# Side-chain replacements in a minibinder against a bacterial thioredoxin family protein

The target was a bacterial protein of the thioredoxin family, possibly a single domain of a longer chain.

Target sequence: MIVEMLHTEGCPHAEEYLPRLRRLVAEAGVSDPVRVRMVADAEEAQRERFLGSPTVRVDRRDVDPGADARRDYGLSCRLYRGPSGVSGMPPDDWVLALLRSMGAVADHERAPEGTC

Starting design, a minibinder of 66 residues: SDDEKLMSYQIYVYKKALEEISDDSEDRDALYKILEKGLRKYRKKRGYSPETIERYVKRIIEELKQ

Predicted starting complex, target first:
């Protein structure tokens, strides 16, 4: 399982968020370290399909279930609309749900015990 | 200056973020307080004086409200 946080300079929430993301990953039972990646310019933001800082991905999927519908890639800060209102950080439940969903999918794709 | 370049960059990156937020029933005051708090922390961590922090944060927020 590959957990990534993408961020850019100037947007203040990523540094504050990283310890929280690491805790959520540990709570979900994921032992892989969080990979932190800097998006440095607008061209890289287009290549990475970057929706703003911070972006959290699990196995290349964004934790925001609405992200696939967006095309507004760019060098930007990101605002998340969650149950508690707007925030500069993704809701914990989105991160935990995706970590648990991808963990379940990974187990299912591996041969179950006793499969030939 | 480097301070003016940073201010212009932060206005740019937050303006893009604000384009994604509908203004239906959202409390814009709460949104600007979130941005303001983050902008203060960013400069405080980088050693800016309180007077400089307040000046640039106020200017950024005023620009974003336009």
């Amino acid at each position: 399982m590959i957990v990534e946080m993408l961020h850019t300079e100037g947007c203040p929430h990523a540094e504050e968020y990283l310890p929280r993301l690491r805790r959520l990953v540990a709570e979900a039972g994921v032992s892989d370290p969080v990979r932190v990646r800097m998006v440095a310019d607008a061209e890289e933001a287009q290549r990475e399909r970057f929706l703003g800082s911070p972006t959290v991905r699990v196995d290349r999927r964004d934790v925001d279930p609405g992200a696939d519908a967006r095309r507004d890639y760019g060098l930007s800060c990101r605002l998340y609309r969650g149950p508690s209102g707007v925030s500069g950080m993704p809701p914990d439940d989105w991160v935990l749900a995706l970590l648990r969903s991808m963990g379940a999918v990974a187990d299912h794709e591996r041969a179950p015990e006793g499969t030939c | 200056s480097d301070d003016e370049k940073l201010m212009s960059y932060q206005i740019y990156v937050y303006k893009k973020a604000l384009e994604e937020i509908s203004d239906d029933s959202e409390d814009r005051d709460a949104l600007y307080k979130i941005l303001e708090k983050g902008l203060r922390k960013y400069r405080k961590k980088r050693g800016y004086s309180p007077e400089t922090i307040e000046r640039y944060v106020k200017r950024i927020i005023e620009e974003l409200k336009q």

The site on the target had two parts. One ran from a loop at Glu9 and Gly10 into a helix carrying Pro12, His13, Glu15 and Glu16. The other consisted of loop residues between Arg70 and Gly88, including the nonpolar Leu75, Cys77, Leu79 and Val86. The binder faced this surface with two helices and their connecting loop.

Every structure and outcome described here was predicted, and none came from a binding measurement. Each mutant was made from, and compared with, the best design up to that point, called the template.

## R46Y

The R46Y mutant scored below the template. Arg46, in the binder's second helix, had only grazed target Glu15, and with tyrosine there the binder could not be placed reliably. Losing a positive charge near an acidic residue may have mattered, but so light a contact explained little.

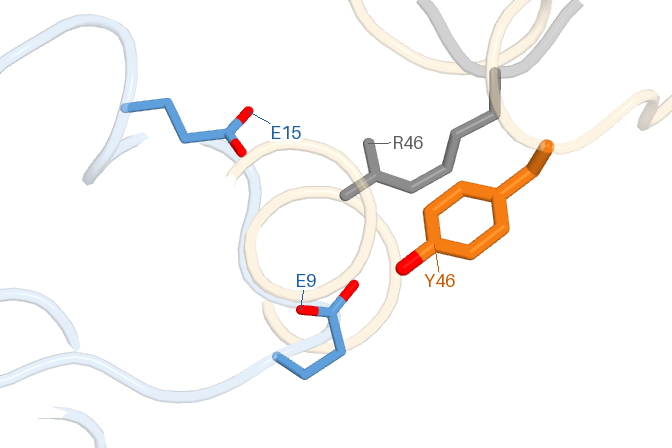
R46Y overlaid on the template's pose, with the old side chain in gray, the new one in orange, and target Glu9 and Glu15 in blue. These views use one predicted model apiece and draw its polar contacts as dashes; the text goes by what most predictions agree on, which may be fewer bonds.

## Y42L

Predicted affinity fell with Y42L. From the second helix, binder Tyr42 had rested against target Gly10 and Pro12 and hydrogen-bonded to the Gly10 backbone. The mutant had no well-defined binding mode. Leucine is shorter and lacks both ring and hydroxyl, so it probably could not cover this loop in the same way.

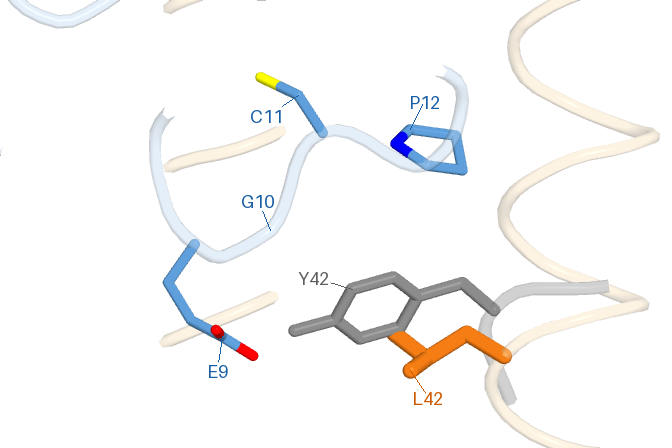
Y42L overlaid on the template's pose, beside target Glu9, Gly10, Cys11 and Pro12.

## A17T, G38K, L39M and R46Q

Together, A17T, G38K, L39M and R46Q scored below the template. Ala17 in the binder's first helix had sat against target Cys77 and Leu79. On the second helix, Gly38 had brushed target Pro12 and His13, Leu39 target Pro12, and Arg46 target Glu15. The mutant's placement was uncertain. Larger side chains at 17 or 38 may have crowded the interface, although no single replacement could be blamed.

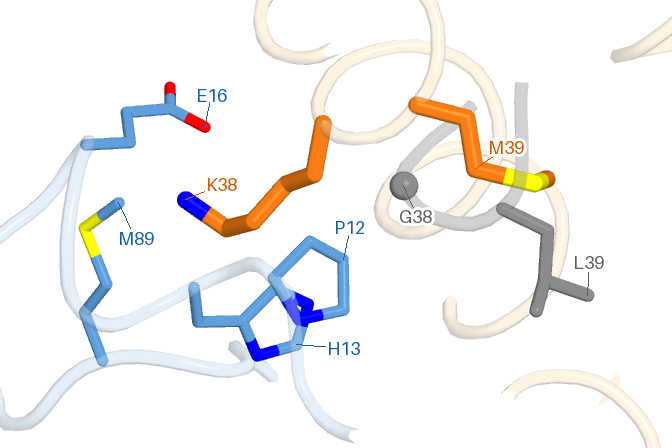
G38K and L39M with target Pro12, His13, Glu16 and Met89.

## I34V

I34V left predicted affinity about the same and was not kept. Ile34, on the binder's second helix, had leaned on target His13, whereas the shorter valine only skimmed target His13, Val86 and Gly88. Binder Tyr9 gained contact with target Glu9, and binder Ile21 lost contact with target Val86. The position apparently tolerated a slightly smaller branched side chain.

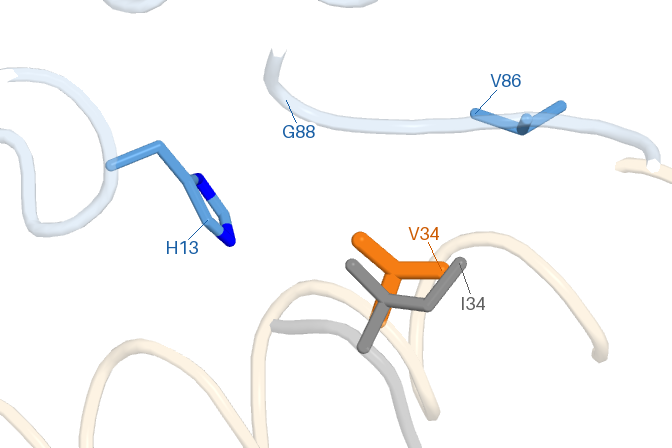
I34V with target His13, Val86 and Gly88.

## L18F

The L18F mutant scored level with the template, which stayed in place. Leu18, in the binder's first helix, had been in marginal contact with target Leu79, and phenylalanine found no lasting partner on the target. The extra nonpolar surface presumably lay outside the interface.

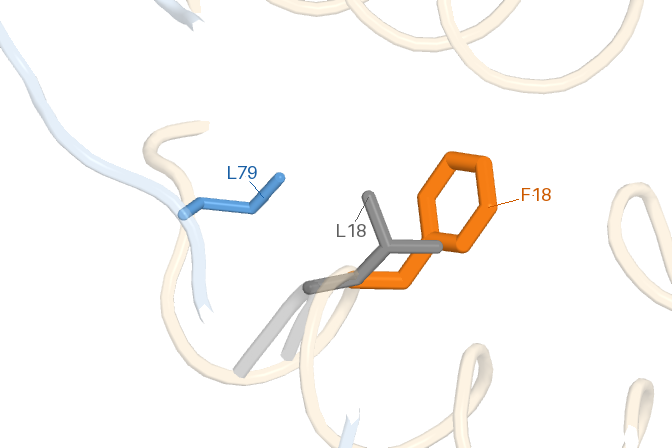
L18F with target Leu79.

## Y42R

With Y42R, predicted affinity fell. The replacement removed the binder tyrosine that had engaged target Gly10 and Pro12, and no dependable complex emerged. Arginine can donate hydrogen bonds, but its flexible, charged chain was probably a poor substitute for an aromatic ring against glycine and proline.

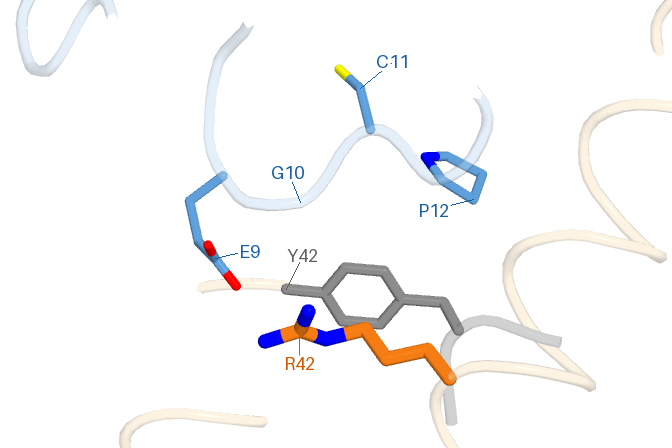
Y42R overlaid on the template's pose, near target Glu9, Gly10, Cys11 and Pro12.

## Y14L, A17L, K41Y and Y42H

The mutant carrying Y14L, A17L, K41Y and Y42H scored below the template. Tyr14, on the binder's first helix, had lain against target Pro12 and Cys77, and binder Lys41 had formed a salt bridge with target Glu16. The set also enlarged the binder residue facing target Cys77 and Leu79 and altered the ring over target Gly10. With the resulting pose unresolved, these possible costs could not be separated.

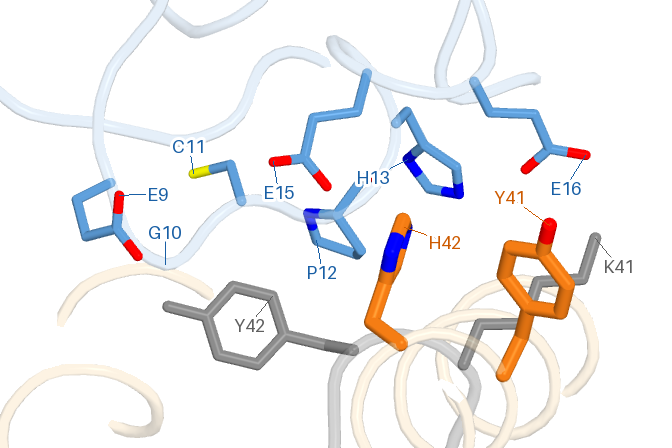
Y42H and K41Y overlaid on the template's pose, with target residues including Gly10, Pro12, Glu15 and Glu16.

## E26K

E26K made no appreciable difference to predicted affinity and was set aside. Neither glutamate nor lysine at this position, early in the binder's second helix, held a steady contact with the target, which probably explained why a charge reversal was tolerated.

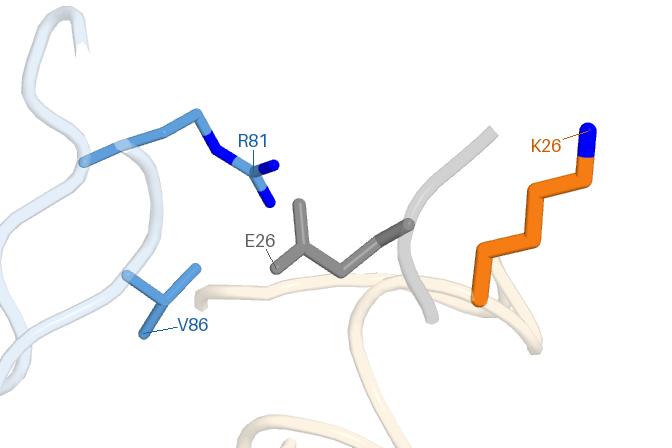
E26K with target Arg81 and Val86.

## L39D

L39D scored below the template. Binder Leu39 had made only glancing contact with target Pro12, yet the aspartate mutant could not be positioned with confidence. That contact hardly accounted for the result. Aspartate is charged and favors helices less than leucine does, so it may have unsettled the binder's own fold.

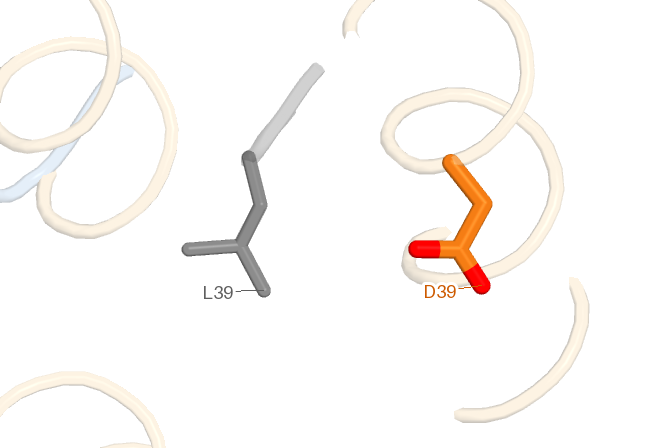
L39D overlaid on the template's pose, with no target residue near enough to be drawn.

## K16L, L18E, E20D and S22R

Predicted affinity fell when K16L, L18E, E20D and S22R were combined. Binder Lys16 had rested on target Ser76, and binder Glu20 had formed a salt bridge with target Arg70 while lying near target Asp72. The binder's Leu18 and loop residue Ser22 had just reached target Leu79 and Arg81, respectively. The mutant settled into no clear pose. A shorter acid at 20 might have strained the salt bridge, but that replacement was not tested alone.

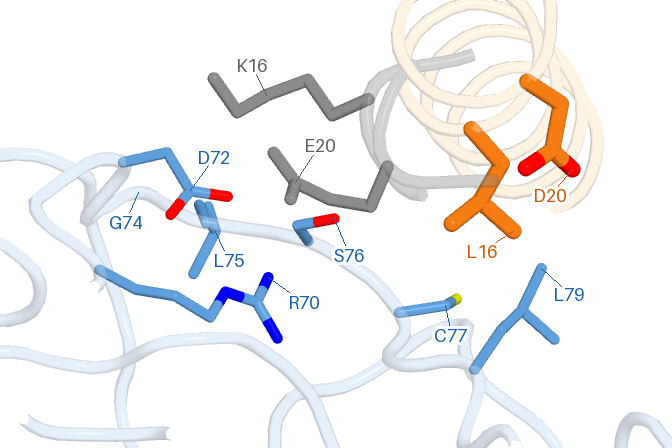
E20D and K16L overlaid on the template's pose, with target residues including Arg70, Asp72 and Ser76.

## Y12V, A17M, E20D and I34K

The combination of Y12V, A17M, E20D and I34K scored below the template. It shortened binder Tyr12, which had grazed target Leu75, and binder Glu20, the partner of target Arg70. It also put a long methionine where alanine had met target Cys77 and Leu79, and a charge where isoleucine had met target His13. Any of these could have contributed, and the modelled complex was too uncertain to show which.

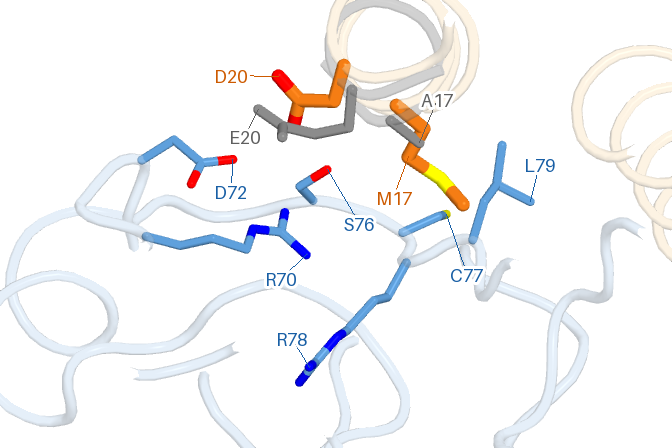
A17M and E20D overlaid on the template's pose, with target residues including Arg70, Asp72, Cys77 and Leu79.

## Y9R

Y9R scored about even with the template and was not carried forward. On the binder's first helix, arginine preserved the tyrosine's hydrogen bonds to target Thr8 and the Glu9 backbone, while lying against target Glu9 instead of Gly10 and Leu75. Binder Tyr14 gained contact with target His13, and binder Val13 lost its backbone hydrogen bond to target Ser76. Either long hydrogen-bond donor seemed adequate here.

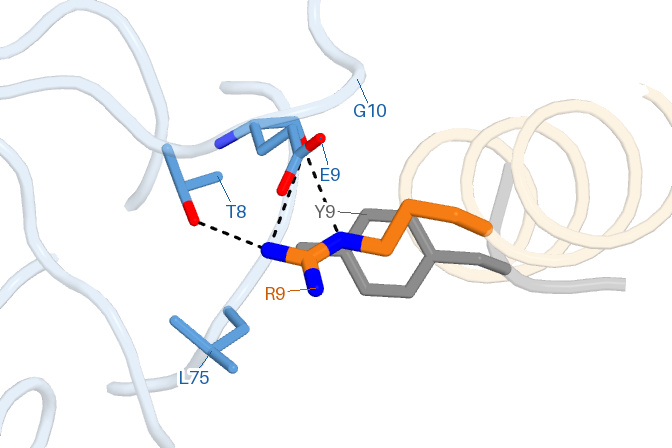
Y9R with target Thr8, Glu9, Gly10 and Leu75.

## L35F

Predicted affinity rose with L35F, and this mutant became the template. Leu35, on the binder's second helix, had made no stable contact with the target, whereas phenylalanine reached target His13 and Leu79. The larger ring probably filled a gap between the two parts of the site.

Binder Tyr12 also settled against target Leu75, and binder Tyr14 against target His13. In exchange, binder Tyr9 lost its hydrogen bond to the target Glu9 backbone, binder Val13 its backbone bond to target Ser76, and binder Ile21 its contact with target Val86.

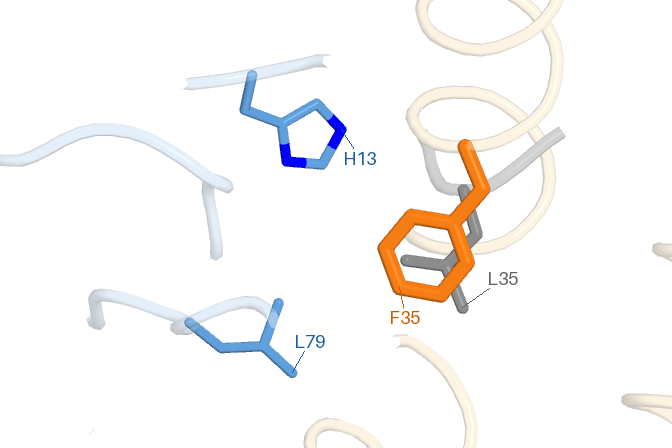
L35F with target His13 and Leu79.

## A17G

A17G scored far above the template and was carried forward with L35F. Binder Ala17 had pressed against target Cys77 and Leu79, with a backbone hydrogen bond to target Ser76, while glycine only brushed these residues. Binder Phe35 gained contact with target Cys77, and binder Tyr42 with target Glu15. The binder's Tyr9 and Gln10 lost their packing against target Gly10, and Tyr9 its hydrogen bond to target Thr8.

These contacts alone did not explain so large a gain, especially as glycine usually destabilizes a helix. Removing the methyl group may have let the first helix sit more comfortably against the target loop. That reading fitted the lower-scoring mutants with threonine, leucine or methionine here, although each carried other replacements.

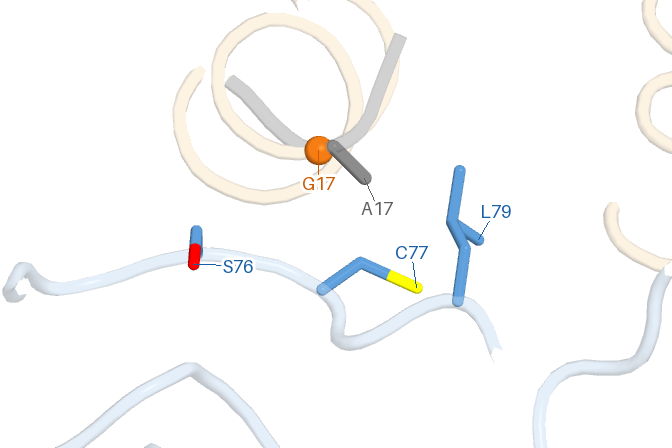
A17G with target Ser76, Cys77 and Leu79.

## Y9I, L18V, F35S and K45D

With Y9I, L18V, F35S and K45D, predicted affinity fell. Binder Ile9 still met target Glu9, while the replacement at 18 lost a faint contact with target Leu79. Binder Ser35 gave up the ring's hold on target Cys77 and Leu79 and merely skimmed target His13. Binder Asp45 put a negative charge near target Glu15, which lysine had lightly touched.

Elsewhere, binder Ala30 and Ile34 gained contacts with target Val86 and Ser87, respectively, but binder Leu31 left Val86 and binder Lys41 lost its salt bridge to target Glu16. The missing ring and charge repulsion were plausible causes, though neither was isolated.

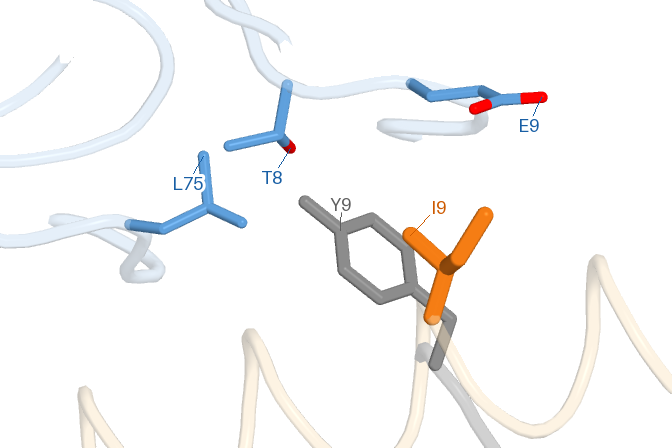
Y9I with target Thr8, Glu9 and Leu75.

## Y14H, L31A, K41G and Y42F

The mutant combining Y14H, L31A, K41G and Y42F scored above the template and took its place. The binder shifted on the target. Its Tyr14 had hydrogen-bonded to target His13 and rested against His13 and Cys77, whereas His14 lay along target Ser76 and Cys77 and hydrogen-bonded to the Cys77 backbone. Binder Ala31 kept the leucine's contact with target Leu79 but not Val86. Binder Gly41 gave up the salt bridge to target Glu16 and only grazed target Glu9, Gly10 and Pro12. The ring at binder position 42 moved from target Gly10, Pro12 and Glu15 to Glu9.

Binder Tyr9 left target Glu9 for Ala42 and Leu75, hydrogen-bonding to the Leu75 backbone. Binder Gln10 and Val13 lost their hydrogen bonds to the backbones of target Gly10 and Cys77, respectively. The smaller side chains may together have allowed this new fit, but none could be credited individually.

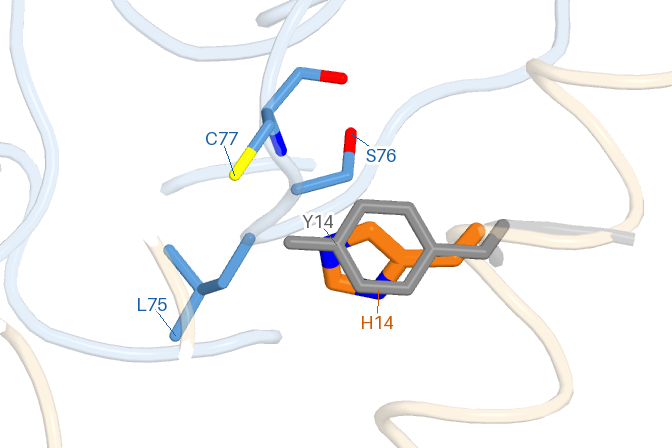
Y14H, with the earlier binder overlaid on the new pose, beside target Leu75, Ser76 and Cys77.

## V13W

Predicted affinity held steady with V13W, and the template was retained. Val13, on the binder's first helix, had contacted target Gly74 and Ser76, while tryptophan extended over target Asp72, Tyr73 and Gly74. Binder Ile21 regained contact with target Val86. There seemed to be room for a large ring, but no net benefit from it.

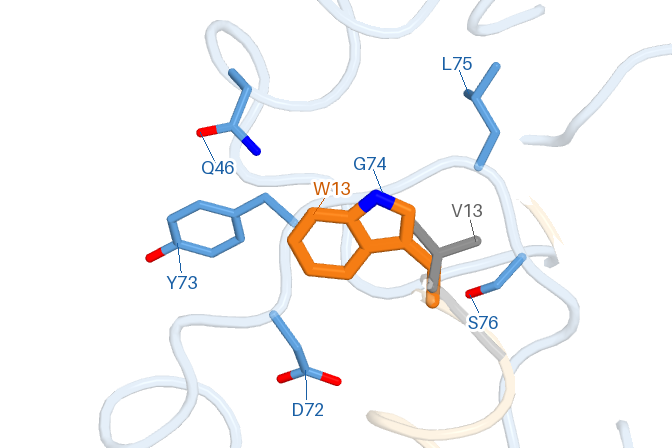
V13W with target residues including Asp72, Tyr73, Gly74 and Ser76.

## The design with Y14H, A17G, L31A, L35F, K41G and Y42F

The best design overall carried Y14H, A17G, L31A, L35F, K41G and Y42F. It scored far above the starting design, and its interface was predicted with confidence.

Final sequence: SDDEKLMSYQIYVHKKGLEEISDDSEDRDAAYKIFEKGLRGFRKKRGYSPETIERYVKRIIEELKQ

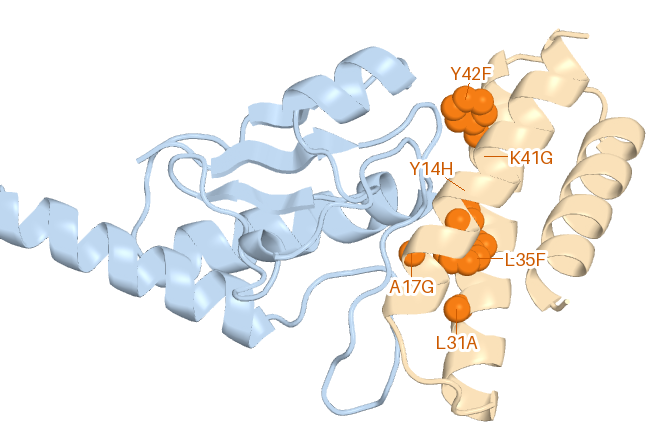
The whole final complex, with the target in pale blue, the binder in pale orange, and side chains that differ from the start as orange spheres.

## What the predictions favored

The predictions favored a close fit around target Cys77 and Leu79. The clearest preferences, each isolated by a single replacement, were glycine at binder position 17 and phenylalanine at 35. The binder's nonpolar Ile21, Ala31 and Ile34 also gathered around target Leu79, and binder His14 supplied a hydrogen bond to the target Cys77 backbone. His14, Ala31, Gly41 and Phe42 in the binder were supported only as a group.

Around this center, the favored design placed Tyr9 against target Leu75 and kept a six-membered aromatic ring at 42, where leucine and arginine each lowered predicted affinity in the starting design. Opposite charges lined the edges: binder Glu20 near target Arg70, binder Asp27 with target Arg81, binder Lys37 with target Glu16, and binder Arg46 with target Glu9. Their separate contributions in the final pose were untested.

The predictions argued against aspartate at binder position 39 and tyrosine at 46. Less directly, from combined replacements, they disfavored bulk at 17, a small polar residue at 35, and an acid at 45 facing the target's glutamates. Larger rings at 13 and 18, arginine at 9, valine at 34 and a charge reversal at 26 brought no predicted gain.